User: The target is a bacterial RelE/ParE family toxin from a type II toxin-antitoxin system: MRVFLNKWFCRWTKDERVPAATIWAVAEEVVAGNVEADLGGLLFKKRIPRQGEGKRSGYRVLVGFQKQGSNRVVFLYAFSKNQQANITTKERKALQLVAQAFLEATSEQLGQLLLKKEYMEIFENERDS

The starting binder is this nanobody: QVQLQESGGGLVQAGGSLRLSCTTSGFTFSALALSWFRQAPGEEREFVGAIVVTFKRTDYADSVKGRFTISRDNAKNTFYLQMNSLKTEDTAVYYCARLDIDYSGGIDFVWGQGTQVTVSS

Predicted starting complex, target first:
């Protein structure tokens, strides 16, 4: 399993103080089929637990994954229910297109995205909490 | 500010061709996808096709596959919809749209004003 964040999502994790270990754990659950919703088009919705605060609803993340393919998991977008109830149909279609393109990208294309820092790769190792 | 301007619409006979253009302003490199939608009177706006910018990947609605082609000219900040073998069912207002995720901590769709395509029998 290889786990990737787009540039926006990477910034979001820093702003919301979401540890890389939490993101990795969510990716493992998505690969296992444990998701809040299958949105079609290789796009899934998953809850991220919040650290310690019962007043706030958890986050929702939009994750691309293909069971038979590149063994990639890509995190594209996130929101809390305080910000919005759900994504729109147009937003979902757009995220589906991006997920499909990323998951089908050649190794050369992915390498370029990482070099340009449009996407970042994360790893399981000592990033556990 | 990002703005989109469509052009190239008009009246054409069935079996004919048109090329639509969409010029983007505001030179953002963060655009994830450039897409075409269409809306016939009394119907919802439907997906026609898209290009995912960084991957040069195109995707099309089944109803237009093999007849419509999307291309891009990065030097001109313009992308195109080449429409061939037009049918009366293709009559609609065509909209270009741009997806930008880097905007304001959310997904942002920027829409053009639309251009009318009318296919007569």
């Amino acid at each position: 399993m290889r786990v990737f964040l787009n540039k926006w999502f990477c910034r979001w994790t820093k702003d919301e103080r979401v540890p890389a270990a939490t993101i990795w754990a969510v990716a493992e659950e998505v690969v296992a089929g444990n998701v809040e919703a299958d949105l079609g088009g290789l796009l899934f919705k998953k809850r991220i637990p919040r650290q310690g605060e019962g007043k706030r609803s958890g986050y929702r993340v939009l994750v691309g994954f293909q069971k038979q393919g590149s063994n990639r998991v890509v995190f594209l977008y996130a929101f809390s229910k305080n910000q919005q109830a759900n994504i729109t149909t147009k937003e979902r279609k757009a995220l589906q297109l991006v997920a499909q393109a990323f998951l089908e990208a050649t190794s050369e294309q992915l390498g370029q995205l990482l070099l340009k820092k449009e996407y970042m790769e994360i790893f399981e190792n000592e990033r556990d909490s | 500010q990002v703005q989109l301007q469509e052009s190239g619409g008009g009246l054409v006979q069935a079996g004919g061709s048109l090329r639509l253009s969409c010029t983007t302003s505001g030179f953002t490199f963060s655009a994830l996808a450039l897409s075409w939608f269409r809306q016939a009177p009394g119907e919802e706006r439907e997906f026609v096709g898209a290009i995912v910018v960084t991957f040069k990947r195109t995707d099309y609605a089944d109803s237009v596959k093999g007849r419509f082609t999307i291309s891009r000219d990065n030097a001109k900040n313009t992308f195109y919809l080449q429409m061939n073998s037009l049918k009366t069912e293709d009559t609609a207002v065509y909209y270009c749209a741009r997806l930008d995720i880097d905007y304001s901590g959310g997904i942002d769709f920027v829409w053009g004003q639309g251009t009318q395509v009318t296919v007569s029998s």

Where is the site?

Advisor: It spans the target's helical residues from K90 to E104, including nonpolar A94, L95, L97, V98 and A101, along with helical K7, W8 and R11 and strand residues Y77 and Y119. All structures here are computed, so every binding outcome is a prediction rather than a measurement. Mutations are always in the binder, and numbering is sequential along each chain, not an antibody scheme.

User: Would a variant with F55→R in CDR2 and F109→N in CDR3 be preferred over the start?

Advisor: The start has no reliable placement on the target, so these phenylalanines have no known partners. No, the start is predicted to bind better and remains the current lead. Trading two rings for polar groups may sacrifice nonpolar packing.

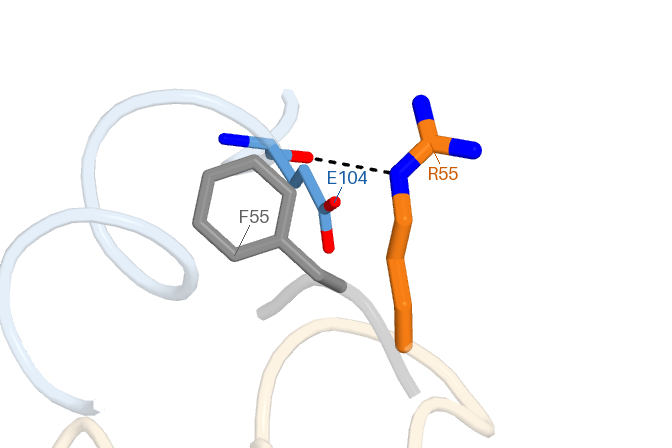
F55→R near target E104, with the old binder laid onto the new pose, the old side chain gray, the new one orange and target residues blue. In every panel, a dashed line is a polar contact in that particular model; the text goes by what most predictions agree on, which may be fewer bonds.

User: Does F55→R with L99→W and F109→T in CDR3 help predicted binding?

Advisor: No, modelled binding is worse. Two aromatics become polar while a leucine grows, and their effects cannot be separated.

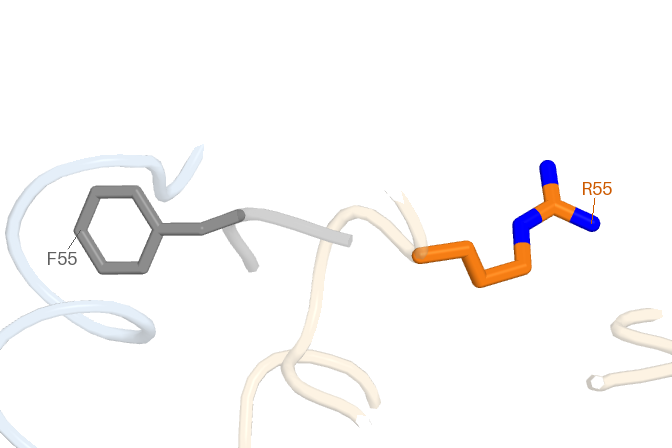
F55→R, with the old binder laid onto the new pose and no target residue close enough to draw.

User: What's the outcome of A50→G, V52→Y and F55→I, all in CDR2?

Advisor: A predicted reduction. Glycine may loosen the backbone, or the redistributed bulk may fit poorly.

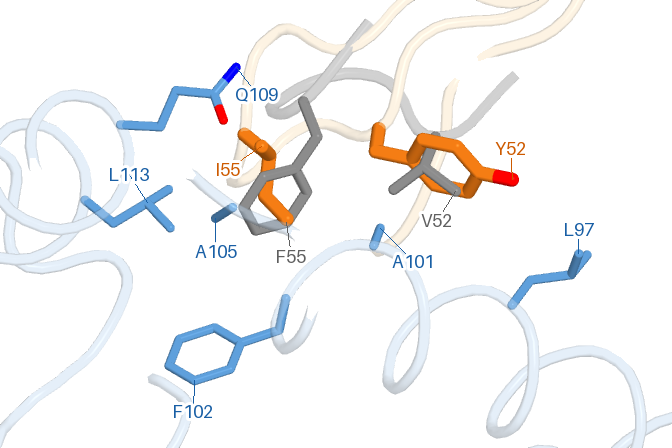
F55→I and V52→Y with target L97, A101, F102 and L113.

User: Would T54→Y with F55→W in CDR2 be preferred over the current lead?

Advisor: No, the current lead is expected to bind better. Two large neighbouring rings could crowd the loop.

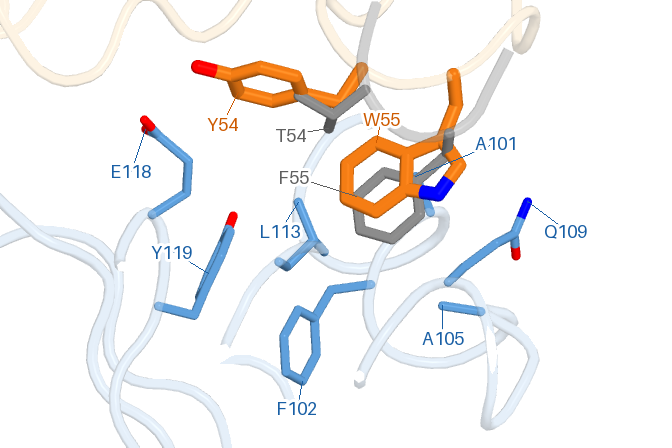
F55→W and T54→Y with target A101, F102, E118 and Y119.

User: Are R57→F in CDR2 and F109→L expected to improve binding?

Advisor: No, computed binding stays about the same. A charge is lost and a nonpolar side chain shrinks, but with the pose unresolved, small effects cannot be told from cancelling ones.

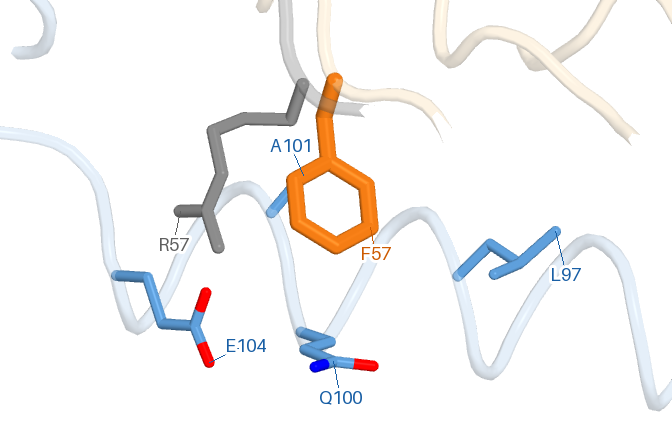
R57→F with target L97, Q100, A101 and E104.

User: What comes of I101→H and G105→L in CDR3?

Advisor: No meaningful shift is predicted. Histidine adds polarity and leucine restricts a flexible position, with no dependable contacts to interpret.

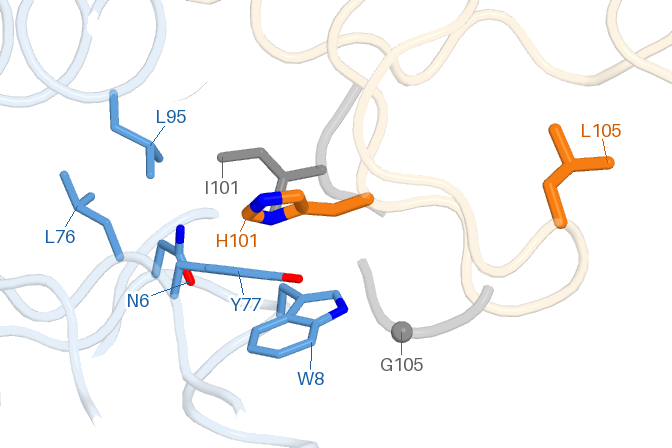
I101→H and G105→L with target W8, Y77 and L95.

User: Would F55→D alone be preferred?

Advisor: No, the current lead is predicted to bind better. This isolates position 55, where a short, negatively charged side chain may be costly to remove from water.

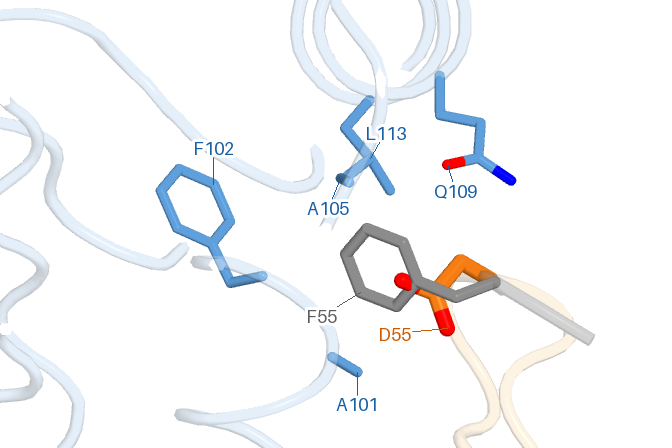
F55→D with target A101, F102, A105 and L113.

User: Do D59→W in CDR2 and I107→V in CDR3 strengthen modelled binding?

Advisor: No, it is predicted to weaken. An acid becomes a bulky ring and isoleucine loses a carbon; either could be responsible.

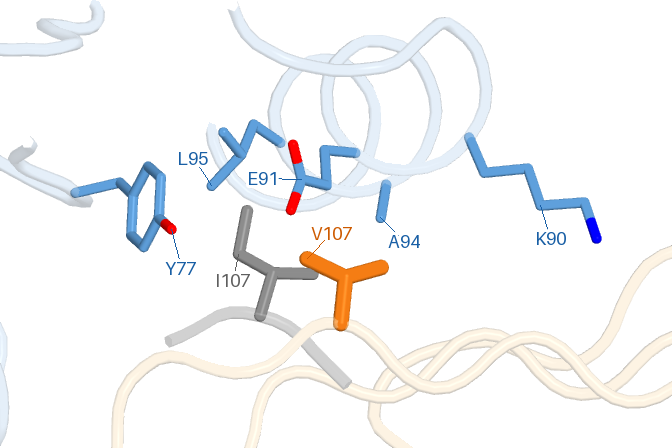
I107→V with target Y77, E91 and L95.

User: What's the outcome of V52→W with T54→V?

Advisor: A reduction in modelled binding. Tryptophan may be too large at 52, though the hydroxyl lost at 54 could also matter.

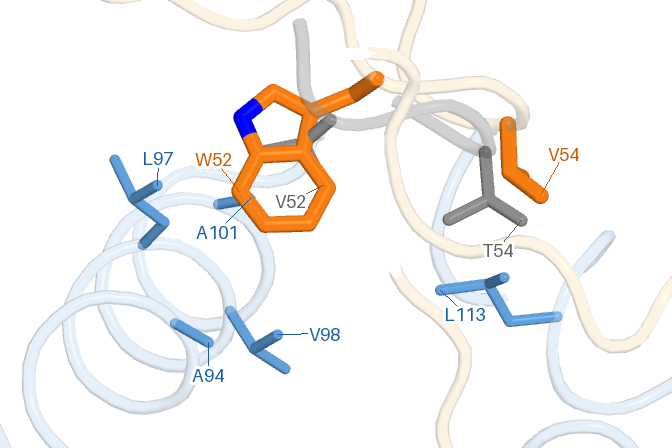
V52→W and T54→V with target L97, V98 and A101.

User: Would R57→D with G105→L and G106→L in CDR3 beat the current lead?

Advisor: No, the current lead is expected to bind better. Reversing a charge could cause repulsion, and replacing both glycines could restrict the loop's turn.

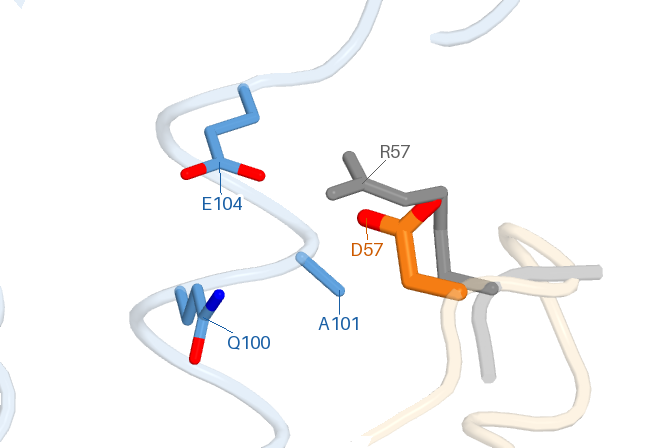
R57→D with target Q100, A101 and E104.

User: Does R57→K with D102→S in CDR3 help?

Advisor: No, predicted binding is about the same. Lysine preserves the positive charge, which may make it an adequate substitute.

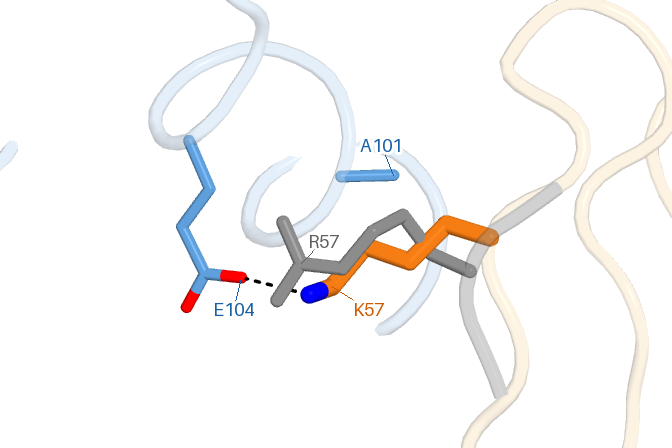
R57→K with target A101 and E104.

User: What results from F55→Y, D59→L and L99→Y?

Advisor: A predicted reduction, so the start is still the current lead. Two tyrosines arrive and an acid goes, but like every variant so far, this one lacks a trustworthy pose to explain the result.

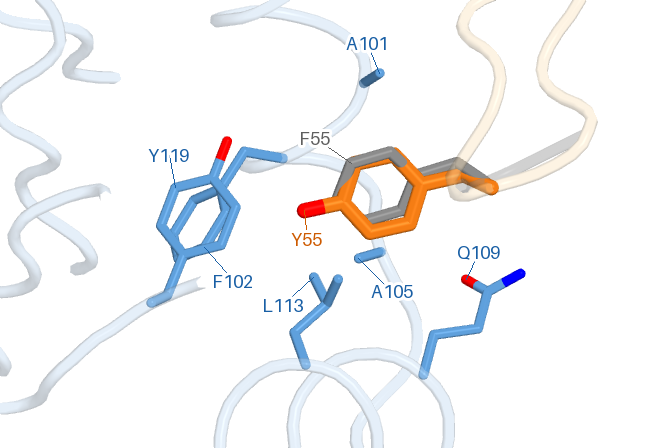
F55→Y with target A101, F102, L113 and Y119.

User: Would A31→T in CDR1 be preferred?

Advisor: Binder A31 has no assignable partner. Yes, the variant is predicted to bind better and becomes the current lead. It now has a defined pose, yet T31 makes no consistent contact with the target. The effect may be indirect, perhaps through the branched threonine shaping CDR1.

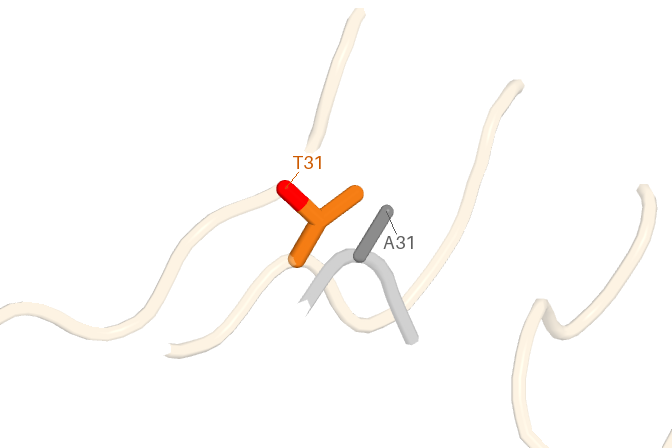
A31→T, with no target residue close enough to draw.

User: Keeping T31, do D108→S and F109→L in CDR3 improve computed binding?

Advisor: Binder D108 has no lasting target contact, while F109 rests against target K90. Yes, predicted binding goes up greatly, and both mutations join the current lead.

S108 only grazes target E91. L109 packs against target K90 and E91 and makes a backbone hydrogen bond to E91. Binder framework residue F37 now meets target K90, and binder L99 meets target E91 and L95, although binder D59 loses its salt bridge to target K93.

Removing an acid near target E91 may relieve repulsion, while the smaller leucine may let the loop settle closer. Neither earns sole credit, and F109→L gives no net gain in its earlier pairing with R57→F.

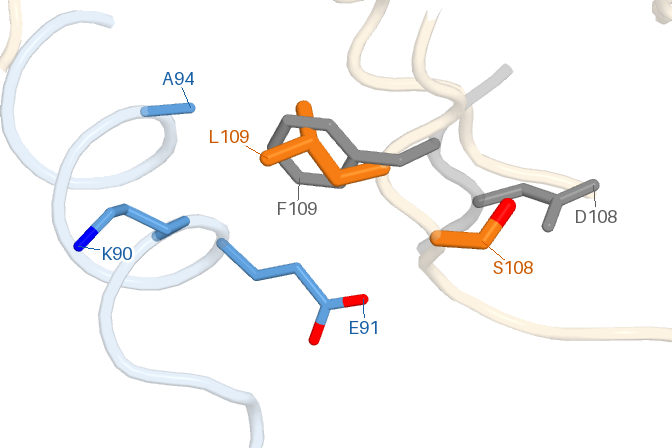
F109→L and D108→S with target K90, E91 and A94.

User: What's the outcome of L32→S in CDR1 with D102→Y?

Advisor: Binder L32 brushes target L95 and V98, and D102 has a backbone hydrogen bond to target W8. The prediction is a reduction, so neither mutation is kept.

S32 retains only a light touch on target V98, Y102 finds no stable partner, and binder L99 loses its packing against target E91 and L95. The pair may shift the loops enough to disturb a residue that is itself unchanged.

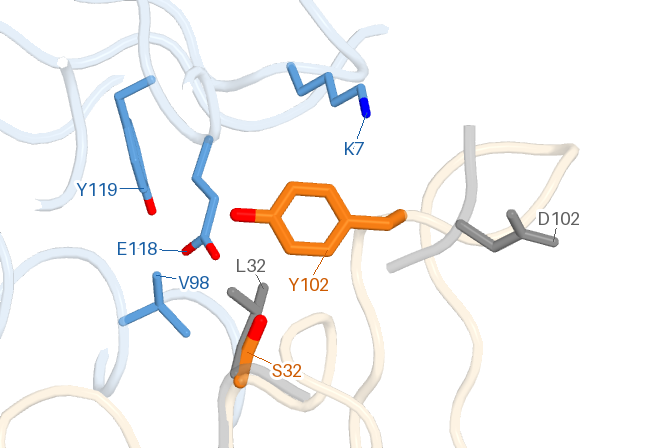
D102→Y and L32→S with target K7, V98, E118 and Y119, the old binder laid onto the new pose.

User: Would R57→L, L99→R and I101→L be preferred over the current lead?

Advisor: Binder R57 lies against target A101 and forms a salt bridge with target E104. L99 contacts target E91, A94 and L95, and I101 sits against target W8 and Y77. No, the current lead is predicted to bind far better.

The variant cannot be placed reliably. Leucine cannot make the salt bridge, arginine brings charge to a largely nonpolar contact, and position 101 changes its branching. Any of these could contribute.

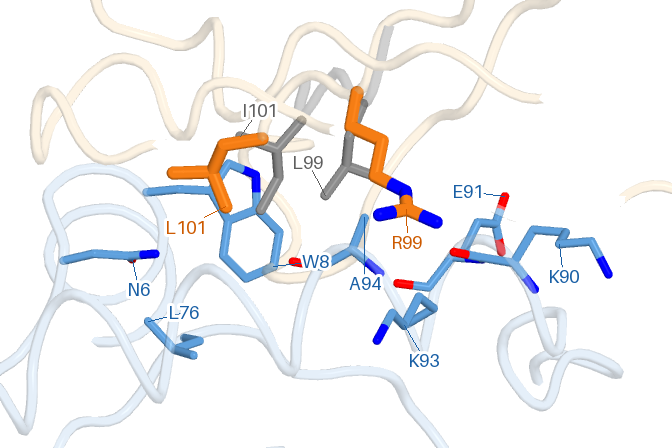
I101→L and L99→R with target W8, E91 and A94, the variant laid onto the earlier design's pose.

User: Are F55→T, G106→L and I107→L predicted to make it bind better?

Advisor: Binder F55 nestles against target A101, F102, A105, L113 and Y119. G106 skims target Y77, while I107 packs against that tyrosine and makes a backbone hydrogen bond to it. Yes, computed binding rises greatly, and this variant becomes the current lead.

T55 keeps only target A101, and L106 still just skims target Y77. L107 retains both interactions with Y77 but leaves target L95. Elsewhere, binder F29 gains packing against target W8 and R11, and binder T54 against target Y119. Binder F47 loses target K93, binder Y103 loses target R11, and binder D102 loses its backbone hydrogen bond to target W8.

A small, neutral residue at 55 may let the loops reseat, without the charge that aspartate brings. The leucines could matter as much, since nothing isolates them, and contacts alone do not explain the size of the gain.

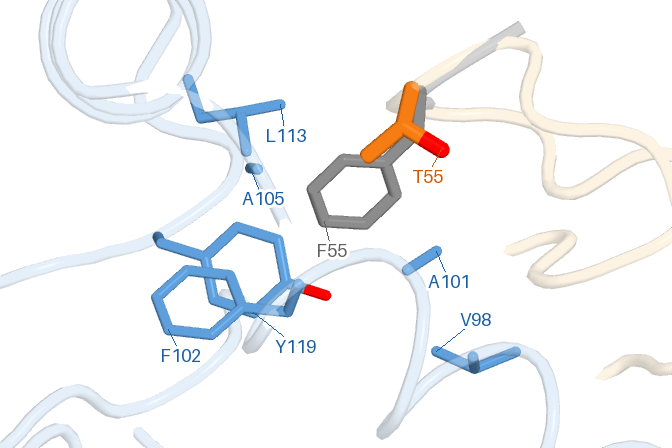
F55→T with target A101, F102, L113 and Y119.

User: What's the outcome of F29→W and L32→W in CDR1, with L107→I?

Advisor: Binder F29 lies against target K7, W8 and R11, and L32 lightly touches target N6, L95 and V98. L107 has its packing and backbone hydrogen bond with target Y77. A large reduction is predicted, so the current lead stays.

No dependable pose emerges. Because isoleucine at 107 contacts target Y77 in the previous lead, crowding by the tryptophans seems the likelier cause, though the reversion may contribute.

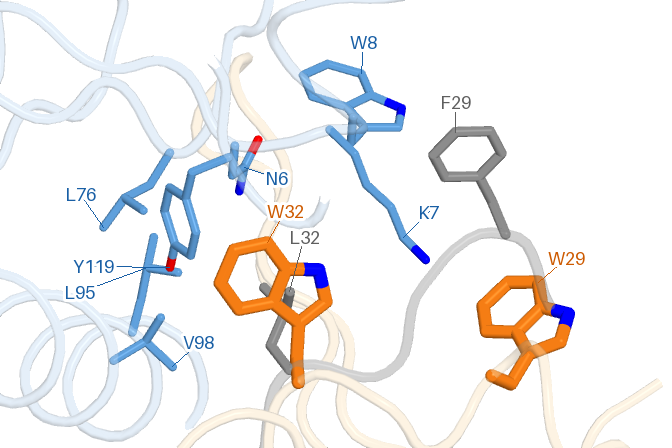
F29→W and L32→W with target K7, W8, L95 and V98, the variant laid onto the earlier design's pose.

User: Which design is best overall?

Advisor: The one carrying A31→T, F55→T, G106→L, I107→L, D108→S and F109→L: QVQLQESGGGLVQAGGSLRLSCTTSGFTFSTLALSWFRQAPGEEREFVGAIVVTTKRTDYADSVKGRFTISRDNAKNTFYLQMNSLKTEDTAVYYCARLDIDYSGLLSLVWGQGTQVTVSS

It is predicted to bind far better than the start, with a confidently modelled interface.

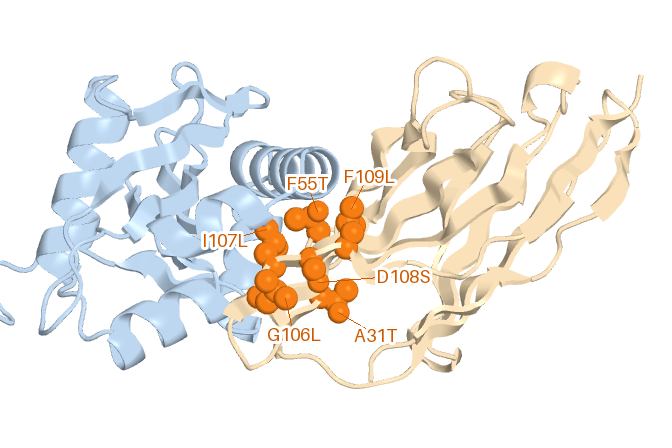
The whole final complex, with the target pale blue, the binder pale orange and side chains that differ from the start as orange spheres.

User: What does this target want from a binder?

Advisor: The predictions favor medium-sized nonpolar side chains in CDR3: L99 against target E91, A94 and L95, I101 against target W8 and Y77, L107 against target Y77, and L109 against target K90 and E91. Backbone hydrogen bonds tie binder G105 and L107 to target Y77, and L109 to target E91, beside a small, neutral residue at binder position 108.

In CDR2, they favor compact side chains: V52 against target L97, V98 and A101, T54 against target E118 and Y119, and T55 against target A101. Positively charged R57 pairs with target E104 and hydrogen bonds to the backbone of target Q100.

Aromatics complete the interface. Binder F29 covers target K7, W8 and R11, framework F37 and W111 meet target K90, and framework F47 joins binder D59 against target L97. Binder T31 appears to help indirectly.

The predictions argue against aspartate at binder position 55 and, less certainly because the mutations come in groups, against large rings at 52, tryptophans at 29 and 32, arginine or aromatics at 99, and polar residues at 109.